# Substitutions in a minibinder against archaeal PhoU

The surface this binder covered was a mostly helical face of PhoU, an archaeal accessory protein of the phosphate-specific transport system, where a hydrophobic patch was bordered by charged side chains. The 67-residue minibinder laid two helices across it.

Target sequence: MTRNKFEQQLAEIKKRLLSMGSLSEELIGLSVQSLKDQDEELAKKVIASDKQIDREYVNIEKKIMRTIAMQAPVAGDLRLLLTALKNATDIERLGDYAKDIAEIALRHKDEEYITKLINIPRMNEIALSMVQISLESFETEDADMARQVHPMDDEVDSLYDRTFRLLTTYILENPKNISQAFSLMLVARHLERVADHALNIANRTIYLKEGDIQYI

Starting binder: SYEEEFEALVAELEDLVPELRELRDRRNASDDPEDRARISSQISIDAADGLETIADKYDVNERRRRR

In silico complex, binder last:
């Protein structure tokens, strides 16, 4: 009976995805903290930690490939493994965003911020919750849980738009603000993309469960 | 170099600013609420288009630098 072996491998792949997701959430959270607190040591630590996510991605990819080769899954089982690989790809890119945010924190560590960083920490809080919910929804194959991500994405999009408009005001006020405002806009853009990756993961779970093509 | 590429993008953003400032000044001088709303919308559209283009170039530069 190969069915029990396949389900054991799938459960392990899902568990590793959740662990990889938790690591990415931690790194993004620390990157935003390093920006907010202008903490050079924390920013350098985040930059140095990016390799852990890359290693987990390679391990998950190898496990999926081995499962395909040894179990020869078909139809829904193959779609589930390929979905897990797409989800791992989304999580791996979150490490790049954490590194980029930490590098921005280093660039501006000795500058007085042109504005309070209120919207960016809020975007971070919501985006990381979306990552957690999306991965749990995939692990449990729960489309209703996955749908919770949709209104959260709307809120991140709203915060991004407000952040963009505020920074545009500072750019128009004084040319000295342009470099920092651009950097802060890039941070907000990275966090919006974290939310987009979480939305993709959630939508794949809905599609697997319900077959509605609008979720691919 | 990285610093040169980043500063080039900042310079592109600086080139966008005069046109946006002209729109802002025209909005602030208008007494017509509908005209003010139209110009505010145009500022948002032009800023979004320009900044998105510049941010896309940033993304390309970052991918080339590979980890």
């Amino acid at each position: 009976m190969t069915r029990n072996k396949f389900e054991q491998q799938l459960a392990e792949i899902k568990k590793r995805l959740l662990s990889m997701g938790s690591l990415s959430e931690e790194l993004i959270g620390l990157s935003v903290q390093s920006l907010k607190d202008q903490d050079e040591e924390l920013a350098k630590k985040v930059i140095a930690s990016d390799k852990q996510i890359d290693r987990e991605y390679v391990n998950i990819e190898k496990k999926i490939m081995r499962t395909i080769a040894m179990q020869a899954p078909v139809a829904g089982d193959l779609r589930l493994l390929l979905t897990a690989l797409k989800n791992a790809t989304d999580i791996e890119r979150l490490g790049d965003y954490a590194k980029d945010i930490a590098e921005i924190a280093l660039r501006h560590k000795d500058e007085e911020y042109i504005t309070k960083l209120i919207n960016i920490p809020r975007m971070n809080e919501i985006a990381l919750s979306m990552v957690q919910i999306s991965l749990e929804s995939f692990e449990t194959e729960d489309a209703d849980m996955a749908r919770q991500v949709h209104p959260m994405d709307d809120e991140v999009d709203s915060l991004y738009d407000r952040t963009f408009r505020l920074l545009t005001t500072y750019i128009l006020e004084n040319p000295k603000n342009i470099s920092q405002a651009f950097s802060l806009m890039l941070v907000a853009r990275h966090l919006e993309r974290v939310a987009d990756h979480a939305l993709n993961i959630a939508n794949r779970t809905i599609y697997l469960k319900e077959g509605d093509i609008q979720y691919i | 170099s990285y610093e040169e590429e980043f500063e080039a993008l900042v310079a592109e953003l600086e080139d966008l600013v005069p046109e946006l400032r002209e729109l802002r000044d025209r909005r602030n001088a208008s007494d017509d609420p509908e005209d003010r709303a139209r110009i505010s919308s145009q500022i948002s559209i032009d800023a979004a288009d320009g900044l998105e283009t510049i941010a896309d170039k940033y993304d390309v530069n970052e991918r080339r630098r590979r980890r």

Structures and binding effects alike were computed, not measured, and may be mistaken. Each step modified the current lead, meaning the best design up to that point. All substitutions were in the binder.

## Step 1: A48R

Predicted engagement of the target intensified with A48R. The alanine, on helix 2, had rested against target F164. Arginine kept that contact and added a salt bridge to target D161, probably because its long stem could follow the ring while its charged tip reached the acid. This variant became the current lead.

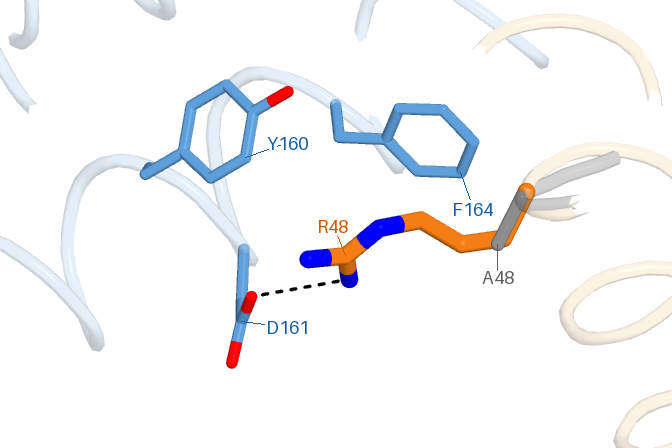
A48R, with the old side chain in gray, the new one in orange, and target Y160, D161 and F164 in blue. Here and below, any dashes link polar atoms that lie close in one sampled model; only those that persist from model to model count as bonds in the text.

## Step 2: A55V

A55V yielded a binder predicted to grip far less firmly than the current lead, and was dropped. On helix 2, alanine had touched target R189, while valine also reached F182 and L186. However, binder L51 lost target I171. Valine branches next to the backbone, which may have suited this helical site poorly despite the added contacts.

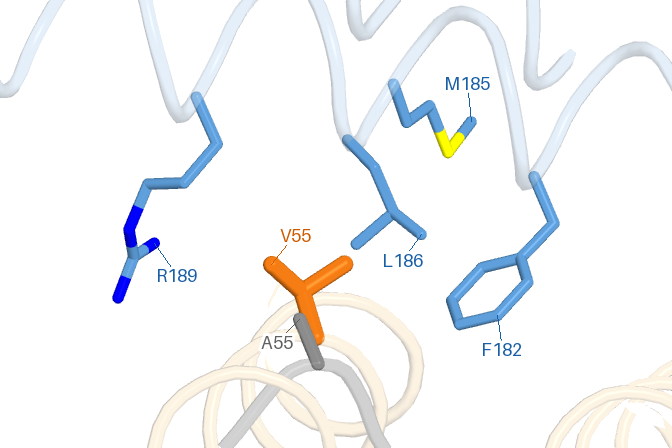
A55V beside target F182, M185, L186 and R189.

## Step 3: A47F

What A47F did to modelled binding was reduce it, so alanine stayed. This helix 2 position went from touching target F164 to also reaching T168, I171 and M185. Meanwhile binder L51 traded target I171 for F182, suggesting that the ring competed with a neighbour for space.

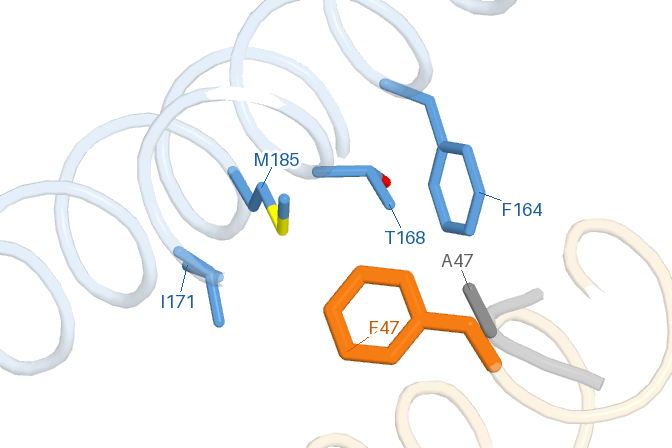
A47F with target F164, T168, I171 and M185.

## Step 4: E3Y+L9F

Computed engagement waned sharply with E3Y+L9F, and neither helix 1 substitution was kept. Tyrosine gave up the salt bridge to target R107, and position 9 moved from target F182 to L186, which binder Y58 no longer touched. Either the lost charge or the rearranged packing could have been responsible.

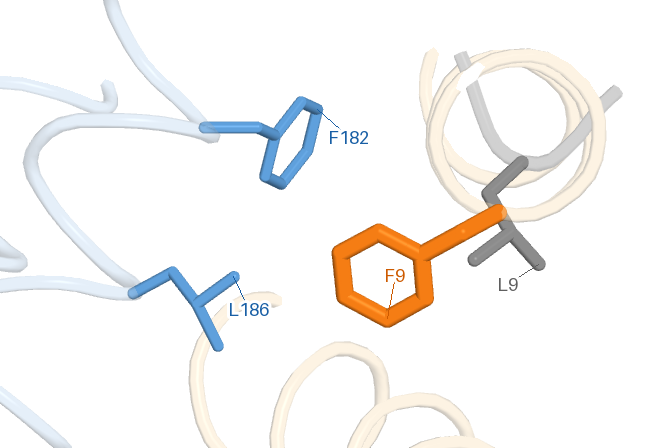
L9F near target F182 and L186.

## Step 5: R21K

R21K gave a binder expected to hold about as firmly as the current lead, which stayed in place. Lysine still leaned on target L172 from helix 1, but lacked arginine's hydrogen bonds to the backbone of L172 and E173. Those bonds apparently contributed little.

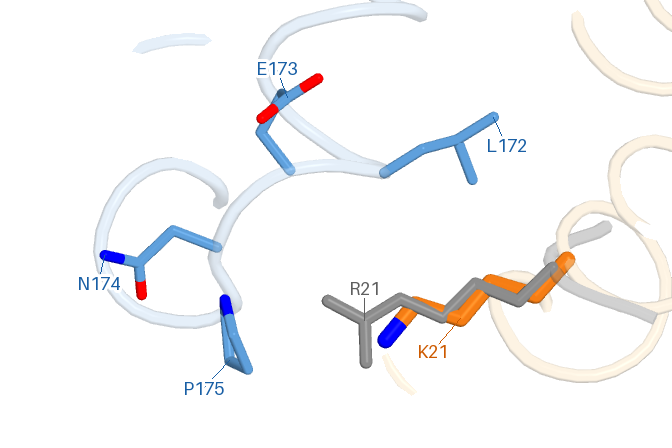
R21K alongside target L172, E173, N174 and P175.

## Step 6: F6N+E52K

The effect of F6N+E52K on predicted binding was a large reduction, and both were discarded. Binder F6, on helix 1, had lain against target R107 and F182, while E52, on helix 2, had hydrogen-bonded to target Y160 and paired with R189. The variant could not be placed reliably, so its contacts were unknown. Removing a ring and reversing a charge were both plausible causes.

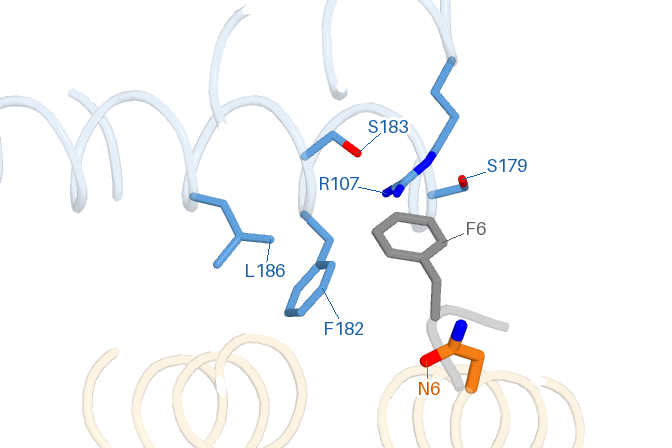
F6N with target R107, S179, F182, S183 and L186.

## Step 7: F6K

Modelled engagement fell steeply with F6K, so phenylalanine stayed. Lysine lost the contact with target F182 and put a positive charge beside target R107. Changing position 6 alone was therefore enough to do serious damage, probably through lost hydrophobic packing compounded by repulsion.

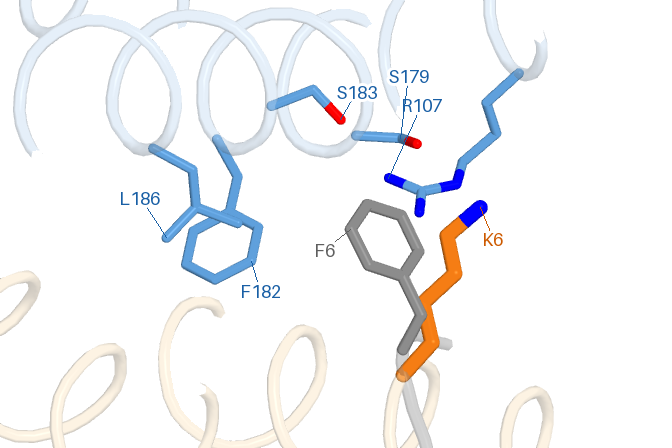
F6K among target R107, S179, F182, S183 and L186.

## Step 8: R48Q+E52Y

R48Q+E52Y produced a binder with a far weaker predicted grip, and was set aside. Both new side chains touched target F164, and tyrosine also met Y160. Gone were the salt bridges to target D161 and R189 and the hydrogen bond to Y160. Packing seemingly could not replace these polar interactions, though the cost could not be divided between the substitutions.

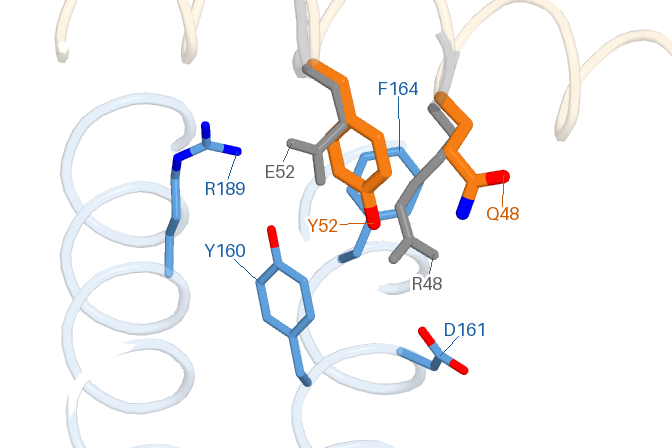
R48Q+E52Y facing target Y160, D161, F164 and R189.

## Step 9: Y2L+E62P

What Y2L+E62P did to computed binding was cut it severely, and the pair was rejected. Position 2, on helix 1, only grazed target R107 either way. Proline removed an acid from near target D100 and E103, but made no lasting contact itself, and binder D56 replaced D59 as the partner of target R193. Proline may have distorted helix 2, although it was not tested alone.

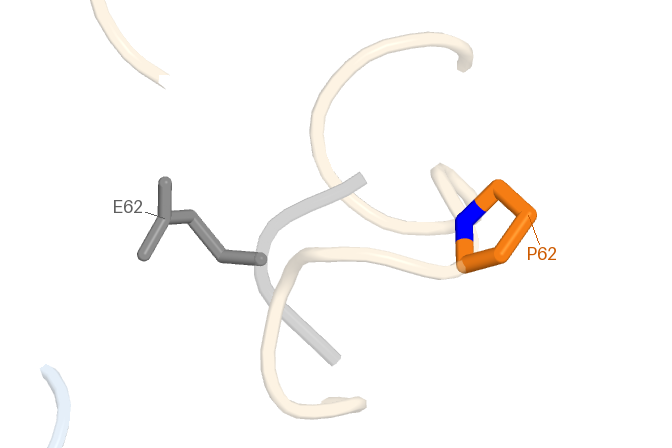
E62P, with the old binder overlaid on the new pose and no target residue near enough to draw.

## Step 10: E14R+L51F

Predicted engagement strengthened with E14R+L51F, and both joined A48R in the current lead. Position 14, on helix 1, touched target I178 before and after. On helix 2, leucine had contacted target F164, I171 and M185; phenylalanine gave up I171 but added F182, L186 and R189. Binder V10 also gained target F182. Better filling of the hydrophobic patch was a likely explanation, but the charge reversal at position 14 could have contributed too.

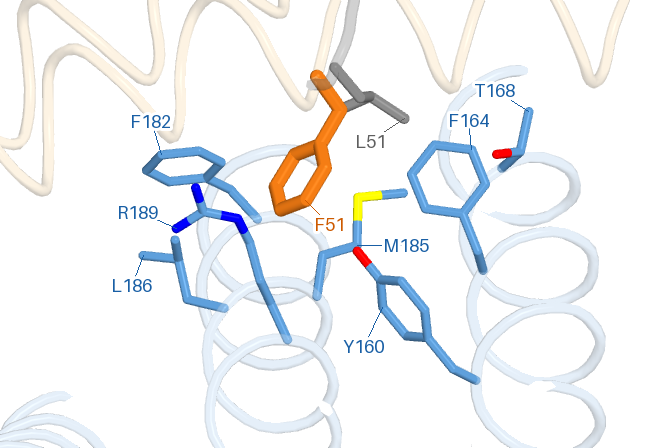
L51F amid target residues including F164, F182, M185, L186 and R189.

## Step 11: R24L+A55M

R24L+A55M yielded a binder modelled to grip about as firmly as the current lead, and was not adopted. Leucine, on helix 1, lost arginine's hydrogen bond to the backbone of target L172. Methionine reached beyond target R189 to F164, F182, M185 and L186. A gain may have offset a loss, or both may have been neutral. The result suggested that valine's trouble at position 55 was shape more than size, although the background had since changed.

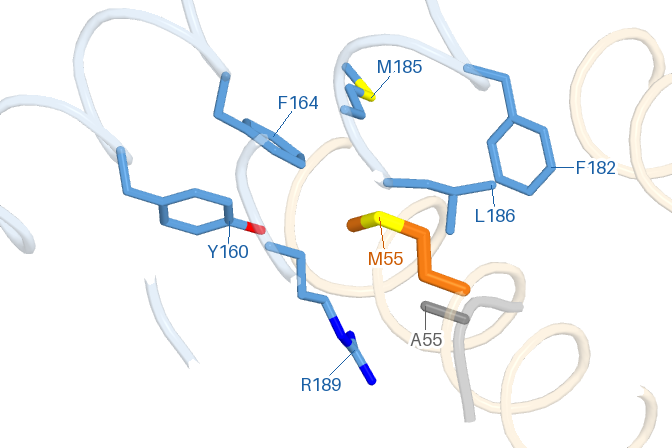
A55M with target Y160, F164, F182, M185, L186 and R189.

## Step 12: F6Y

The effect of F6Y was to lower expected binding, and it was not kept. Tyrosine retained target R107, reached I104 and L186, and hydrogen-bonded to S183. But the binder shifted, and its positions 6, 9 and 10 all lost target F182, although V17 picked it up. Accommodating the hydroxyl appeared to cost more than the new bond returned.

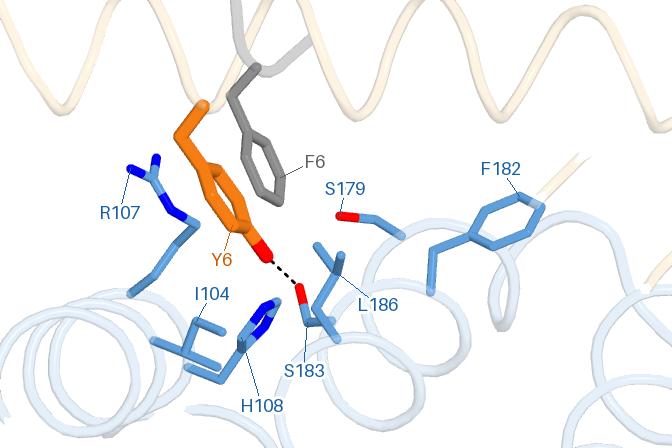
F6Y near target residues including I104, R107, F182, S183 and L186.

## Step 13: Y2F

Computed engagement persisted essentially unchanged with Y2F, so tyrosine remained. It had no stable target contact in the current lead, and phenylalanine merely brushed target R107, so the hydroxyl presumably mattered little.

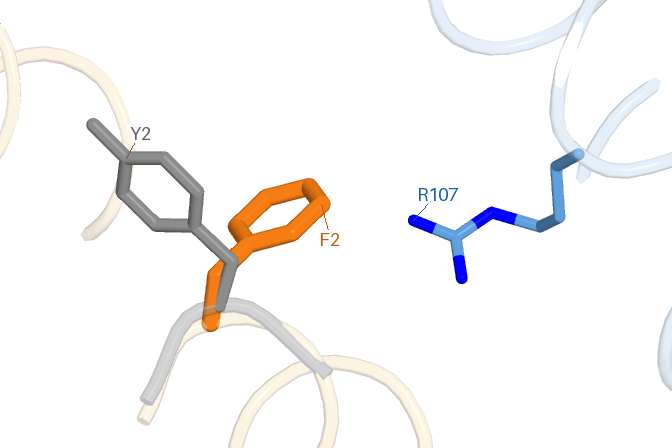
Y2F beside target R107.

## Step 14: R21M

R21M made a binder predicted to hold about as tightly as the current lead, and was not carried forward. Methionine stayed against target P175 but lost the hydrogen bond to the L172 backbone. As with lysine, this suggested that arginine's polar tip was dispensable here.

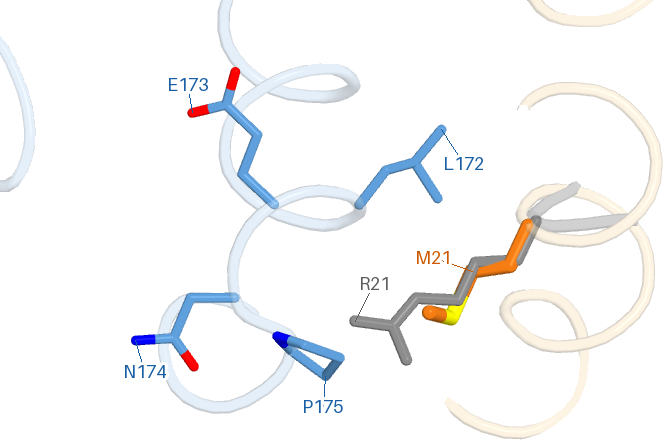
R21M next to target L172, E173, N174 and P175.

## Step 15: E3D

What E3D did to modelled binding was essentially nothing, and glutamate stayed. Aspartate, one carbon shorter but equally charged, preserved the salt bridge to target R107.

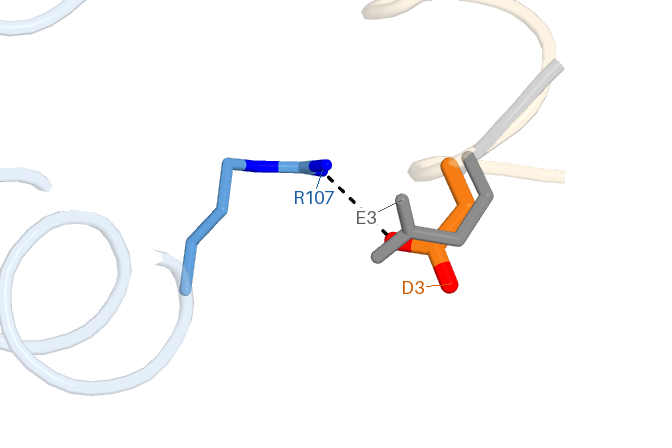
E3D with target R107.

## Step 16: I54F

Expected engagement dropped heavily with I54F, and it was discarded. Isoleucine, on helix 2, had nestled against target F182, whereas phenylalanine found no consistent target contact. Binder Y58 also lost target L186, and the salt bridge to target R193 passed from binder D59 to D56. The larger ring probably did not fit and disturbed its neighbours.

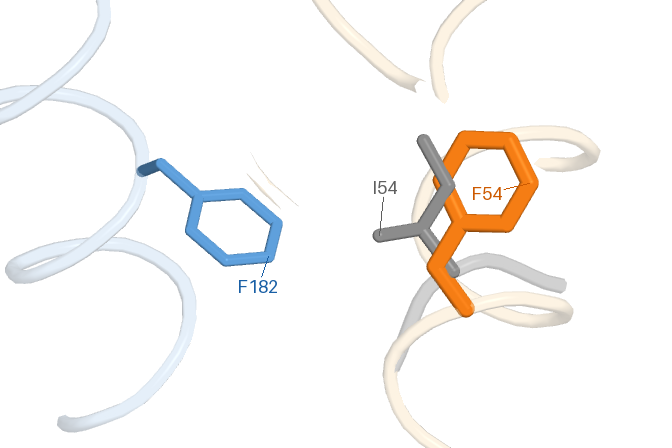
I54F near target F182.

## Step 17: E3S

E3S left a binder predicted to grip about as firmly as the current lead, and was not retained. Serine only skimmed target R107, giving up the salt bridge, and binder V10 lost target F182. The bridge thus looked optional, which hinted that the setback with E3Y+L9F came from added bulk rather than lost charge.

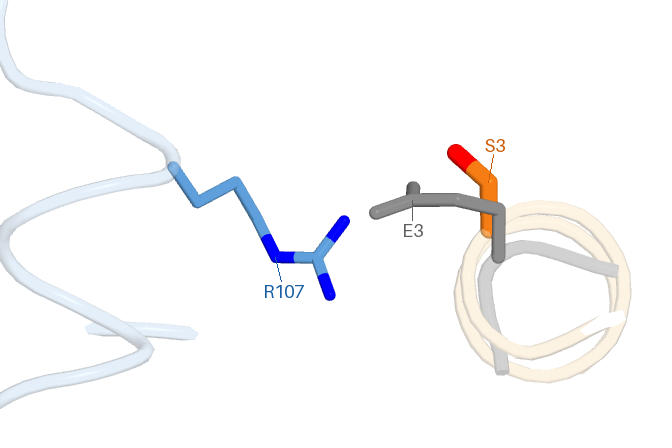
E3S alongside target R107.

## The resulting design: E14R+A48R+L51F

The best design overall came from step 10 and carried E14R+A48R+L51F. It was predicted to bind far better than the starting binder, with a confidently modelled interface.

Final binder: SYEEEFEALVAELRDLVPELRELRDRRNASDDPEDRARISSQISIDARDGFETIADKYDVNERRRRR

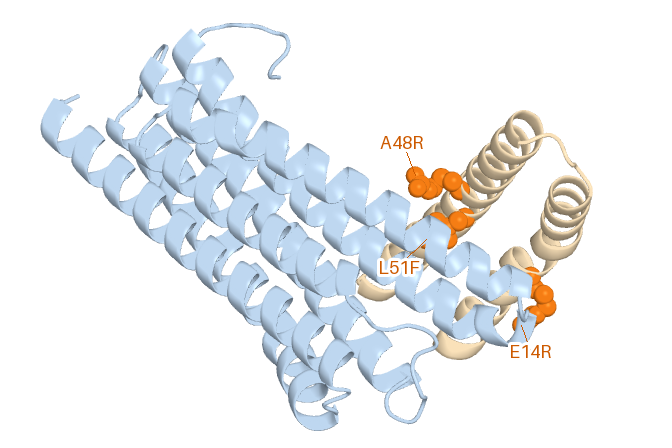
The whole complex, with the target in pale blue, the binder in pale orange, and E14R, A48R and L51F as orange spheres.

## What this target wants from a binder

The predictions favored hydrophobic coverage of target F164, I178, F182, M185 and L186. Binder F6, L9, V10, L13, F51 and I54 gathered around target F182, with phenylalanine preferred at position 6 and isoleucine at 54. F51 spanned much of the patch, though its benefit was seen only together with R14.

Around that core, they favored complementary charges on helix 2: arginine at 48 for target D161, and acids at 52, 56 and 59 facing target R189 and R193. Of these, only R48 was tested in isolation. Binder positions 2, 3 and 21 tolerated the single substitutions tried.

The changes to avoid were polar groups at position 6, phenylalanine at 47 or 54, and valine at 55. Paired substitutions also cast suspicion on phenylalanine at 9, proline at 62 and losing the acid at 52. Extra contacts alone did not ensure better predicted binding, particularly when they came at the expense of existing packing.